The site on this Acinetobacter target, a surface-adhesin protein E-like domain-containing protein, poses a mixed chemical problem. Nonpolar side chains from a helix and nearby strands lie among acidic residues, so a binder has to cover greasy surface while leaving the carboxylates with water or polar partners.

The target sequence: MFKKLLLSLLVAVPVIAQAEWLELLTDNEYTSYIDPERTVSTSPSLQQAETWIKMVIHTDLSKDGLSVGDHKMVKFKFKCNSNEMGLAAMYFYKKTGQMIDSYVPSYVDYEAVIPESKGEMVTYVVCDSLYGEHQE

The starting nanobody (VHH): QVQLQESGGGLVQPGGSLRLSCAASGFTISRRNMYWVRQAPEKGLEWVSTILHDSSKIYYKDSVKGRFTVSRDNAKNTLYLQMNSLKPEDAAQYYCARGLLPKGNSGYRGQGTQVTVSS

A model of the two together, with the target as the first chain:
């Protein structure tokens, strides 16, 4: 009966939603998450921003030397006015939390965000969340 | 003040359809990118779709692409999610939002509407 189904739905465990992370996309290898608490404006007047993306391996295709459950933490920077983004840092972790490698380029190479790419989605989430709220 | 109210959830069988609505007040959806997100038990919040403020582009999570359709009615200040060919993995609390990142009040979403898919 409909009443019994509604009662079973109401018994849901409180969601401990990985409250620090929002799942954005899943491709053939990774599930990618964005950190709301680390998504920040770095220059309001220039509409610049940065965030962290956590990329968790769900299928080991042997591209990065990581296994299922391991992850990358990737720092991106954004120029929201010109629709550009660049890699600022990348850190590699075992699922145990042990950091095993890093890549931190000497400068951020900003490039135009490619239409229909994962970068476009991330850029919209970051830039709209920080600057779309403050503009009509 | 900004408010979002989701409705239209319910129980459907696999393969069924539902149409969710999101009534907005305190702001005009026609000037904002709008988002659908969902949350299943014991899972984090998950992005589902984005519609740009001018409806020129709509993005979908790959697992829902071709099955879900976002639309908006600016005259009613209302966002819609048409969900077809529903699967058990689509069962979740569904929220609309005007920002995915909950900084200040601008990432606010409503209480959501429950979608349950069971045989």
């Amino acid at each position: 009966m409909f009443k019994k189904l509604l009662l079973s739905l109401l018994v849901a465990v409180p969601v401990i939603a990985q409250a620090e992370w929002l799942e954005l996309l899943t491709d053939n290898e990774y599930t990618s998450y964005i950190d709301p608490e680390r998504t920040v404006s770095t220059s309001p007047s220039l509409q610049q921003a940065e965030t962290w993306i956590k990329m968790v391996i769900h299928t080991d295709l042997s591209k990065d030397g990581l296994s299922v459950g391991d992850h990358k933490m990737v720092k991106f920077k954004f120029k929201c006015n010109s629709n550009e983004m660049g890699l600022a840092a990348m850190y590699f972790y075992k699922k145990t939390g042990q950091m095993i490698d890093s890549y931190v380029p000497s400068y951020v190479d900003y490039e135009a965000v490619i239409p229909e790419s994962k970068g476009e989605m991330v850029t919209y989430v970051v830039c709209d969340s920080l600057y779309g709220e403050h503009q009509e | 003040q900004v408010q979002l109210q989701e409705s239209g959830g319910g129980l459907v069988q696999p393969g069924g359809s539902l149409r969710l609505s999101c009534a907005a007040s305190g702001f005009t959806i026609s000037r904002r990118n709008m988002y659908w997100v969902r949350q299943a038990p014991e899972k984090g919040l998950e992005w589902v779709s984005t519609i740009l403020h001018d409806s020129s582009k709509i993005y979908y999570k790959d697992s829902v692409k071709g099955r879900f359709t976002v639309s908006r009615d600016n005259a009613k200040n209302t966002l819609y999610l048409q969900m077809n060919s529903l699967k058990p993995e689509d069962a979740a609390q569904y929220y609309c939002a005007r920002g995915l990142l909950p900084k200040g009040n601008s990432g606010y979403r409503g209480q959501g509407t429950q979608v349950t898919v069971s045989s």

All structures and outcomes here are computed, and none has been checked by experiment. Numbering runs sequentially along each chain and follows no antibody scheme. Every mutation is in the binder, and each mutant is compared with the reference, the best design so far.

Arg98Lys changes a CDR3 residue that has no stable contact with the target. The mutant is level by the score, and the starting design remains the reference. Lysine makes no stable contact either, which probably explains the indifference, although binder Thr50 now rests against target Tyr124.

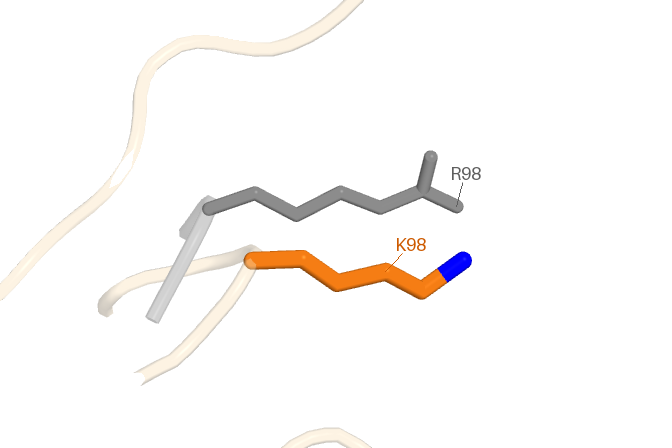
Arg98Lys, with the old side chain gray and the new one orange; target residues, blue in close-ups, are too distant to appear here. Dashes in these pictures mark polar contacts in a single prediction; some don't hold up in repeat predictions, and the text doesn't count them.

Arg31Trp replaces a CDR1 arginine that only grazes target Glu136. The mutation is predicted to diminish binding and is dropped. No reliable pose emerges, so contacts cannot explain the result, though a bulky indole may be a poor match for this polar loop of the target.

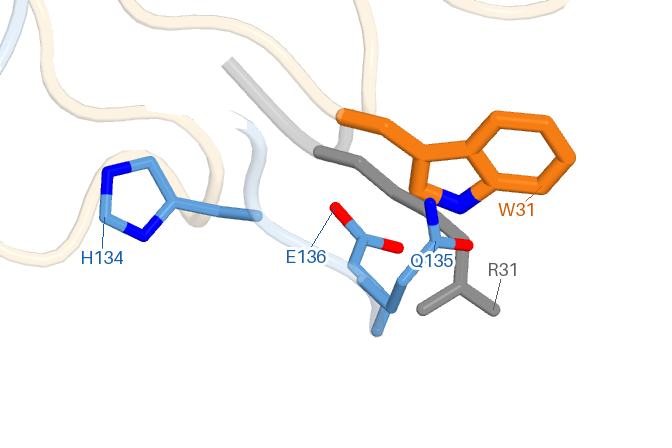
Arg31Trp beside target His134, Gln135 and Glu136.

Leu100Gln puts an amide where a CDR3 leucine lies against target Leu22 and Val125. By the score the mutant is far inferior, and leucine stays. The complex cannot be placed with confidence. A likely cause is the cost of burying a polar group between two aliphatic side chains that offer it no hydrogen bonds.

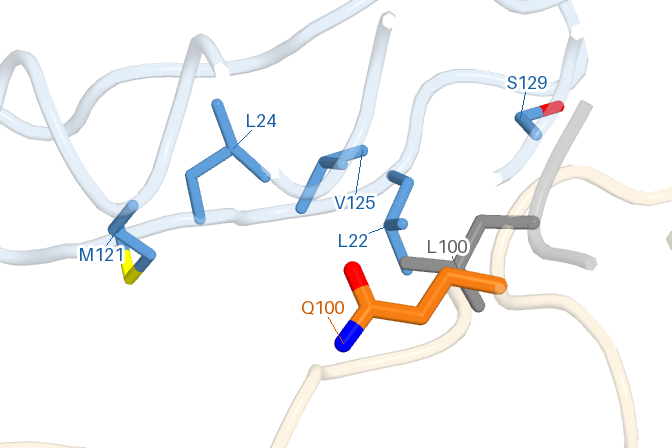
Leu100Gln with target Leu22, Leu24, Met121, Val125 and Ser129.

Leu52Ser shortens a CDR2 side chain that leans on Tyr124 in the target helix. This is predicted to boost binding, and the mutant becomes the reference. Serine hardly reaches the ring, but binder Thr50 now meets it, while binder Ser30 hydrogen-bonds to target Glu136 and binder Arg31 lies against that glutamate. Removing bulk may let the neighboring residues settle closer.

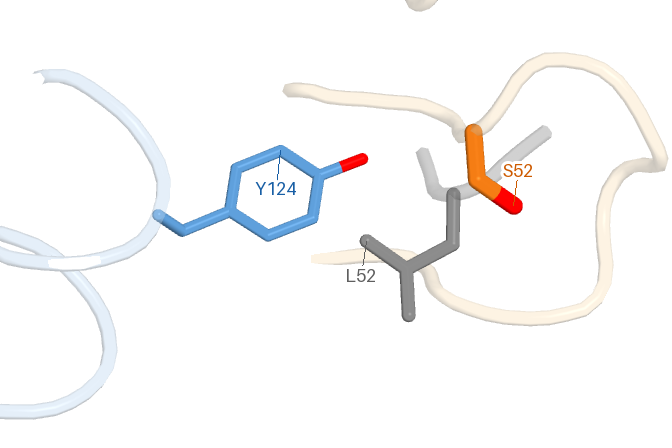
Leu52Ser next to target Tyr124.

Tyr35Met removes a CDR1 phenol that touches target Asp128 and hydrogen-bonds to it. Predicted binding is essentially unchanged, and the reference stands. Methionine finds no lasting contact. Binder Arg31 gains a hydrogen bond to target Gln135, and binder Leu100 loses touch with target Leu22. The tyrosine's bond seems dispensable, perhaps because binder Asn33 also serves Asp128.

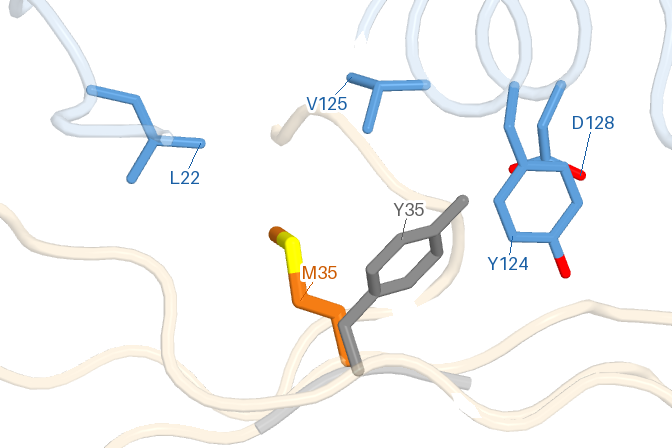
Tyr35Met among target Leu22, Tyr124, Val125 and Asp128.

Asn33Trp alters that CDR1 asparagine, which sits against target Tyr124 and Asp128 and hydrogen-bonds to both. The mutation is predicted to diminish binding greatly and is rejected. Tryptophan touches both residues, but its only hydrogen bond runs from its backbone to Asp128. Binder Lys57 reaches Tyr124, while binder Ser30 and Thr50 lose their contacts with Glu136 and Tyr124. The indole probably displaces its neighbors as well as giving up the amide's bonds.

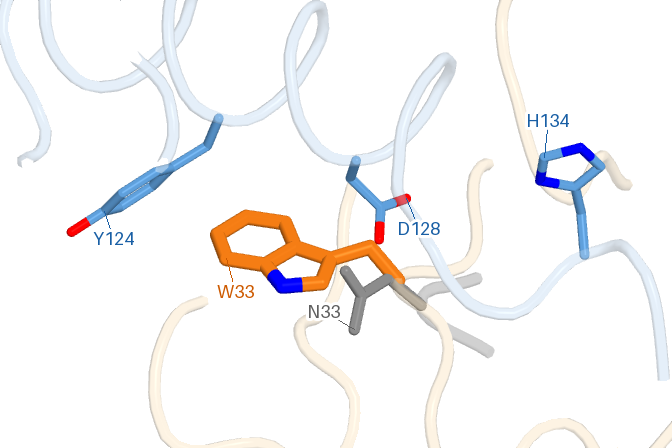
Asn33Trp facing target Tyr124, Asp128 and His134.

Tyr59Ile exchanges a CDR2 ring that covers target Glu120, Met121 and Tyr124 and hydrogen-bonds to Glu120. The score scarcely separates mutant from reference, so tyrosine stays. Isoleucine only brushes Met121, but binder Tyr35 gains contact with Tyr124 and binder Lys57 forms a salt bridge with Glu120. These may offset the lost ring.

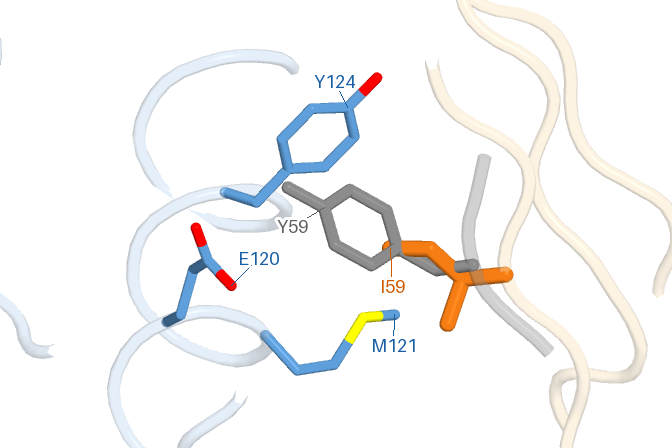
Tyr59Ile near target Glu120, Met121 and Tyr124.

Asn33Tyr returns to the amide bonded to target Tyr124 and Asp128. This mutant is inferior by the score and is set aside. The new ring contacts only Tyr124 and makes neither hydrogen bond. Binder Ser30 and Thr50 again lose their partners, which suggests that a large side chain here disturbs the surrounding fit.

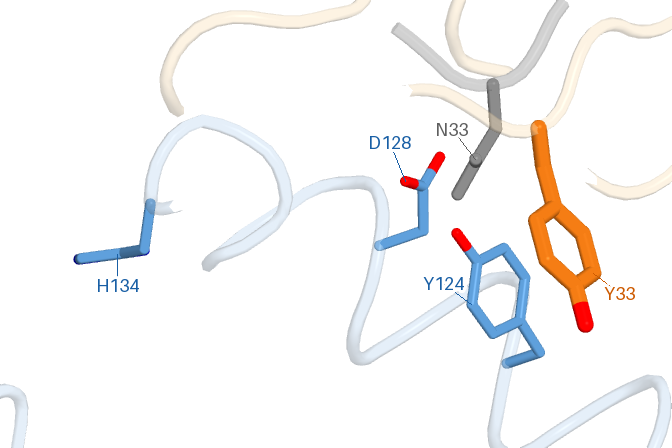
Asn33Tyr with target Tyr124, Asp128 and His134.

His53Ala strips a CDR2 imidazole that rests on target His134. The change is expected to diminish binding and is not kept. Alanine has no persistent contact, and the pose shifts. Binder Ser30 and Arg31 release target Glu136, and the backbone hydrogen bond between Arg31 and His134 disappears. The two histidines may help hold the target's terminal loop against CDR1.

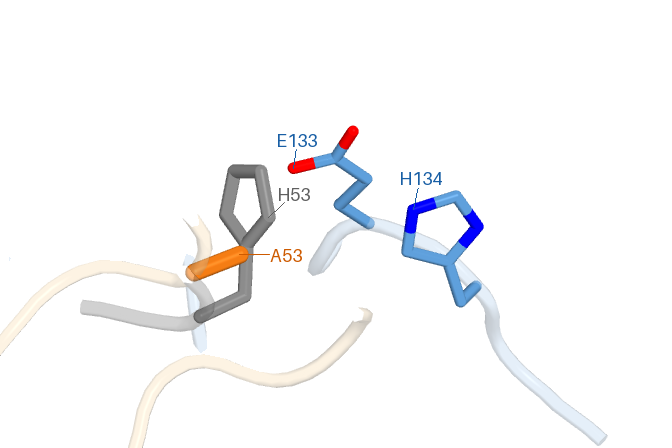
His53Ala beside target Glu133 and His134.

His53Lys offers a long, positively charged side chain in place of the same ring on target His134. The score rates it inferior, so histidine remains. Lysine finds no stable partner despite the nearby glutamates, and the hydrogen bonds from binder Ser30 and Arg31 to the target loop are again lost. Ring shape appears more useful here than reach or charge.

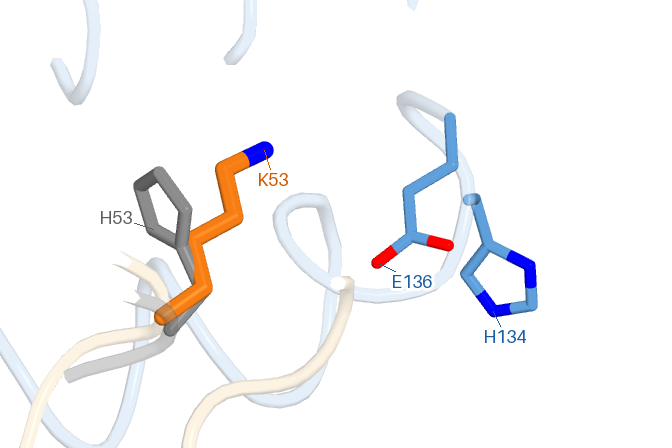
His53Lys near target His134 and Glu136.

Leu100Val trims one carbon from the CDR3 side chain that spans target Leu22 and Val125. The result is a tie by the score, leaving the reference in place. Valine retains only Leu22, and binder Ser30 loses its bond to target Glu136. Taken with glutamine, this suggests that nonpolar character matters more than exact length at this position.

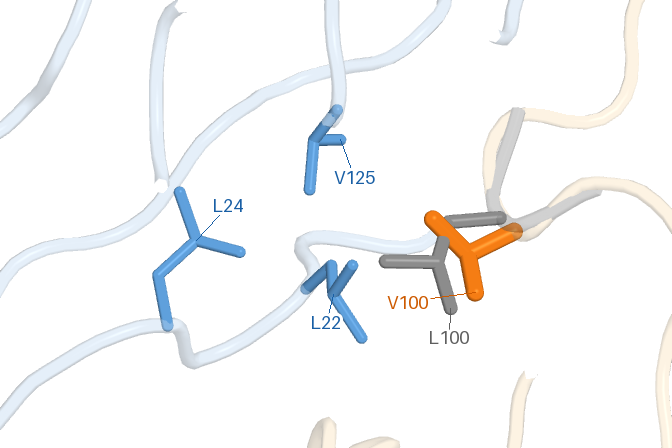
Leu100Val with target Leu22, Leu24 and Val125.

Pro102Thr replaces a CDR3 proline in glancing contact with target Pro36. The mutant is superior by the score and becomes the reference, carrying both Ser52 and Thr102. Threonine touches Pro36 just as lightly, so the contacts do not explain the gain. Releasing proline's backbone constraint may help the loop sit comfortably.

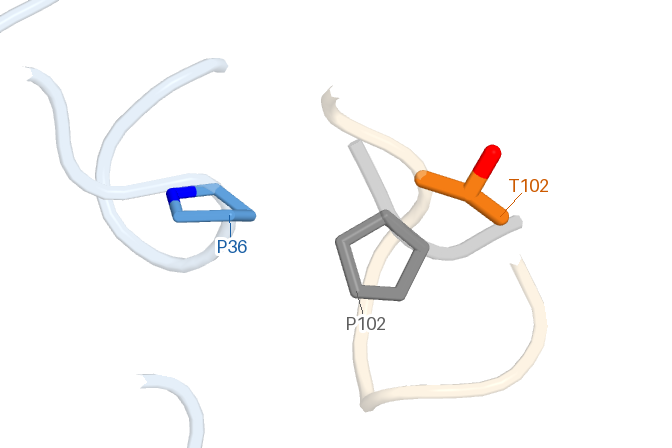
Pro102Thr next to target Pro36.

Arg31Ser shortens the CDR1 arginine, which in this reference skims target Glu133, His134 and Gln135. Modelled binding holds about steady, and the mutation is not carried forward. Serine makes similarly faint contacts with target His134, Gln135 and Glu136. The charge seems unnecessary, and a small polar group apparently fits where tryptophan does not.

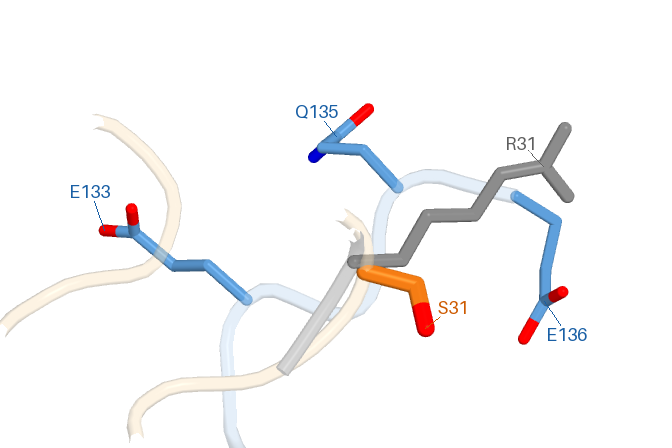
Arg31Ser alongside target Glu133, Gln135 and Glu136.

Leu101Ile moves the branch point of a CDR3 side chain nestled among target Ile34, Pro36, Thr39, Val125, Val126 and Ser129, with its backbone bonded to Ser129. The swap is predicted to diminish binding, and leucine is retained. Isoleucine loses Ile34, Val125, Val126 and the hydrogen bond, while binder Tyr59 leaves target Met121. Branching nearer the backbone probably keeps it from filling this pocket between strand and helix.

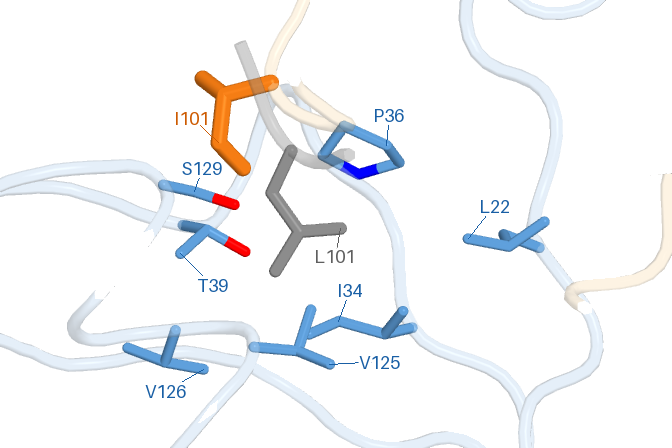
Leu101Ile amid target Ile34, Pro36, Thr39, Val125, Val126 and Ser129.

Asn33His puts an imidazole in place of the amide that hydrogen-bonds to target Tyr124 and Asp128. It proves inferior by the score, and asparagine stays. Histidine touches and bonds to both residues, and binder Asp62 gains a salt bridge with target Lys118, so the contacts give no clear cause. Since all three replacements are larger rings, the position may simply favor a compact side chain.

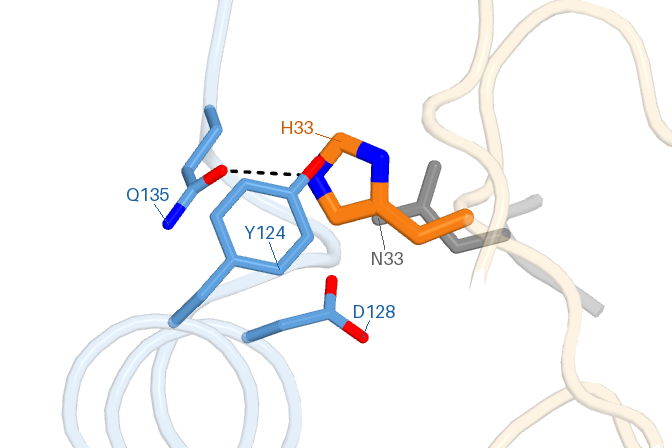
Asn33His facing target Tyr124, Asp128 and Gln135.

Gly99Ile adds a branched side chain at a CDR3 position with no sustained target contact. The mutation is predicted to boost binding and joins the reference. Isoleucine lies against target Ser129 at the end of the helix. It likely fills unused space beside binder Leu100 and Leu101, and may also stiffen the loop.

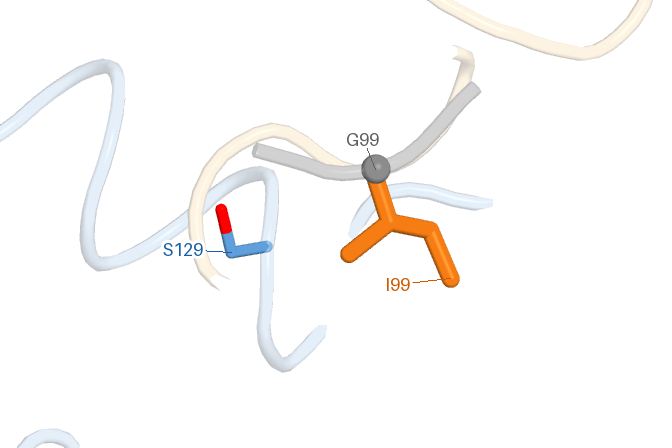
Gly99Ile beside target Ser129.

The best design overall combines Leu52Ser, Gly99Ile and Pro102Thr. It is far superior to the start by the score, and its interface is predicted with confidence.

Its sequence: QVQLQESGGGLVQPGGSLRLSCAASGFTISRRNMYWVRQAPEKGLEWVSTISHDSSKIYYKDSVKGRFTVSRDNAKNTLYLQMNSLKPEDAAQYYCARILLTKGNSGYRGQGTQVTVSS

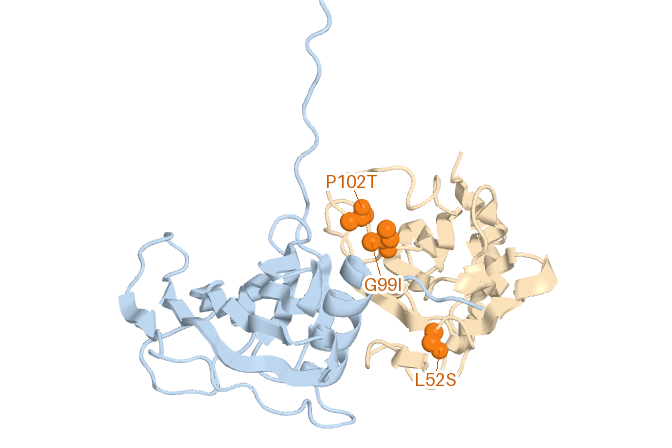
The whole final complex, with the target pale blue, the binder pale orange and the side chains from Leu52Ser, Gly99Ile and Pro102Thr as orange spheres.

Against this target, the predictions favor a nonpolar run in CDR3: isoleucine at 99 against target Ser129, leucine or valine at 100 on target Leu22, and leucine at 101 reaching target Ile34, Val125 and Val126. Threonine is preferred to proline at 102. They also favor a compact asparagine at binder position 33 for target Tyr124 and Asp128, a small serine at 52, and histidine at 53 against target His134. In the binder framework, Leu45 and Trp47 pair backbones with target Glu23, Trp47 covers target Leu22, Leu24 and Met121, and Lys61 forms a salt bridge with Glu23, although no mutant tests these contacts.

Binder positions 35, 59 and 98 each tolerate the one replacement tried, and 31 accepts serine. The predictions argue against tryptophan at 31, aromatic rings at 33, loss of the ring at 53, a polar amide at 100 and branching close to the backbone at 101.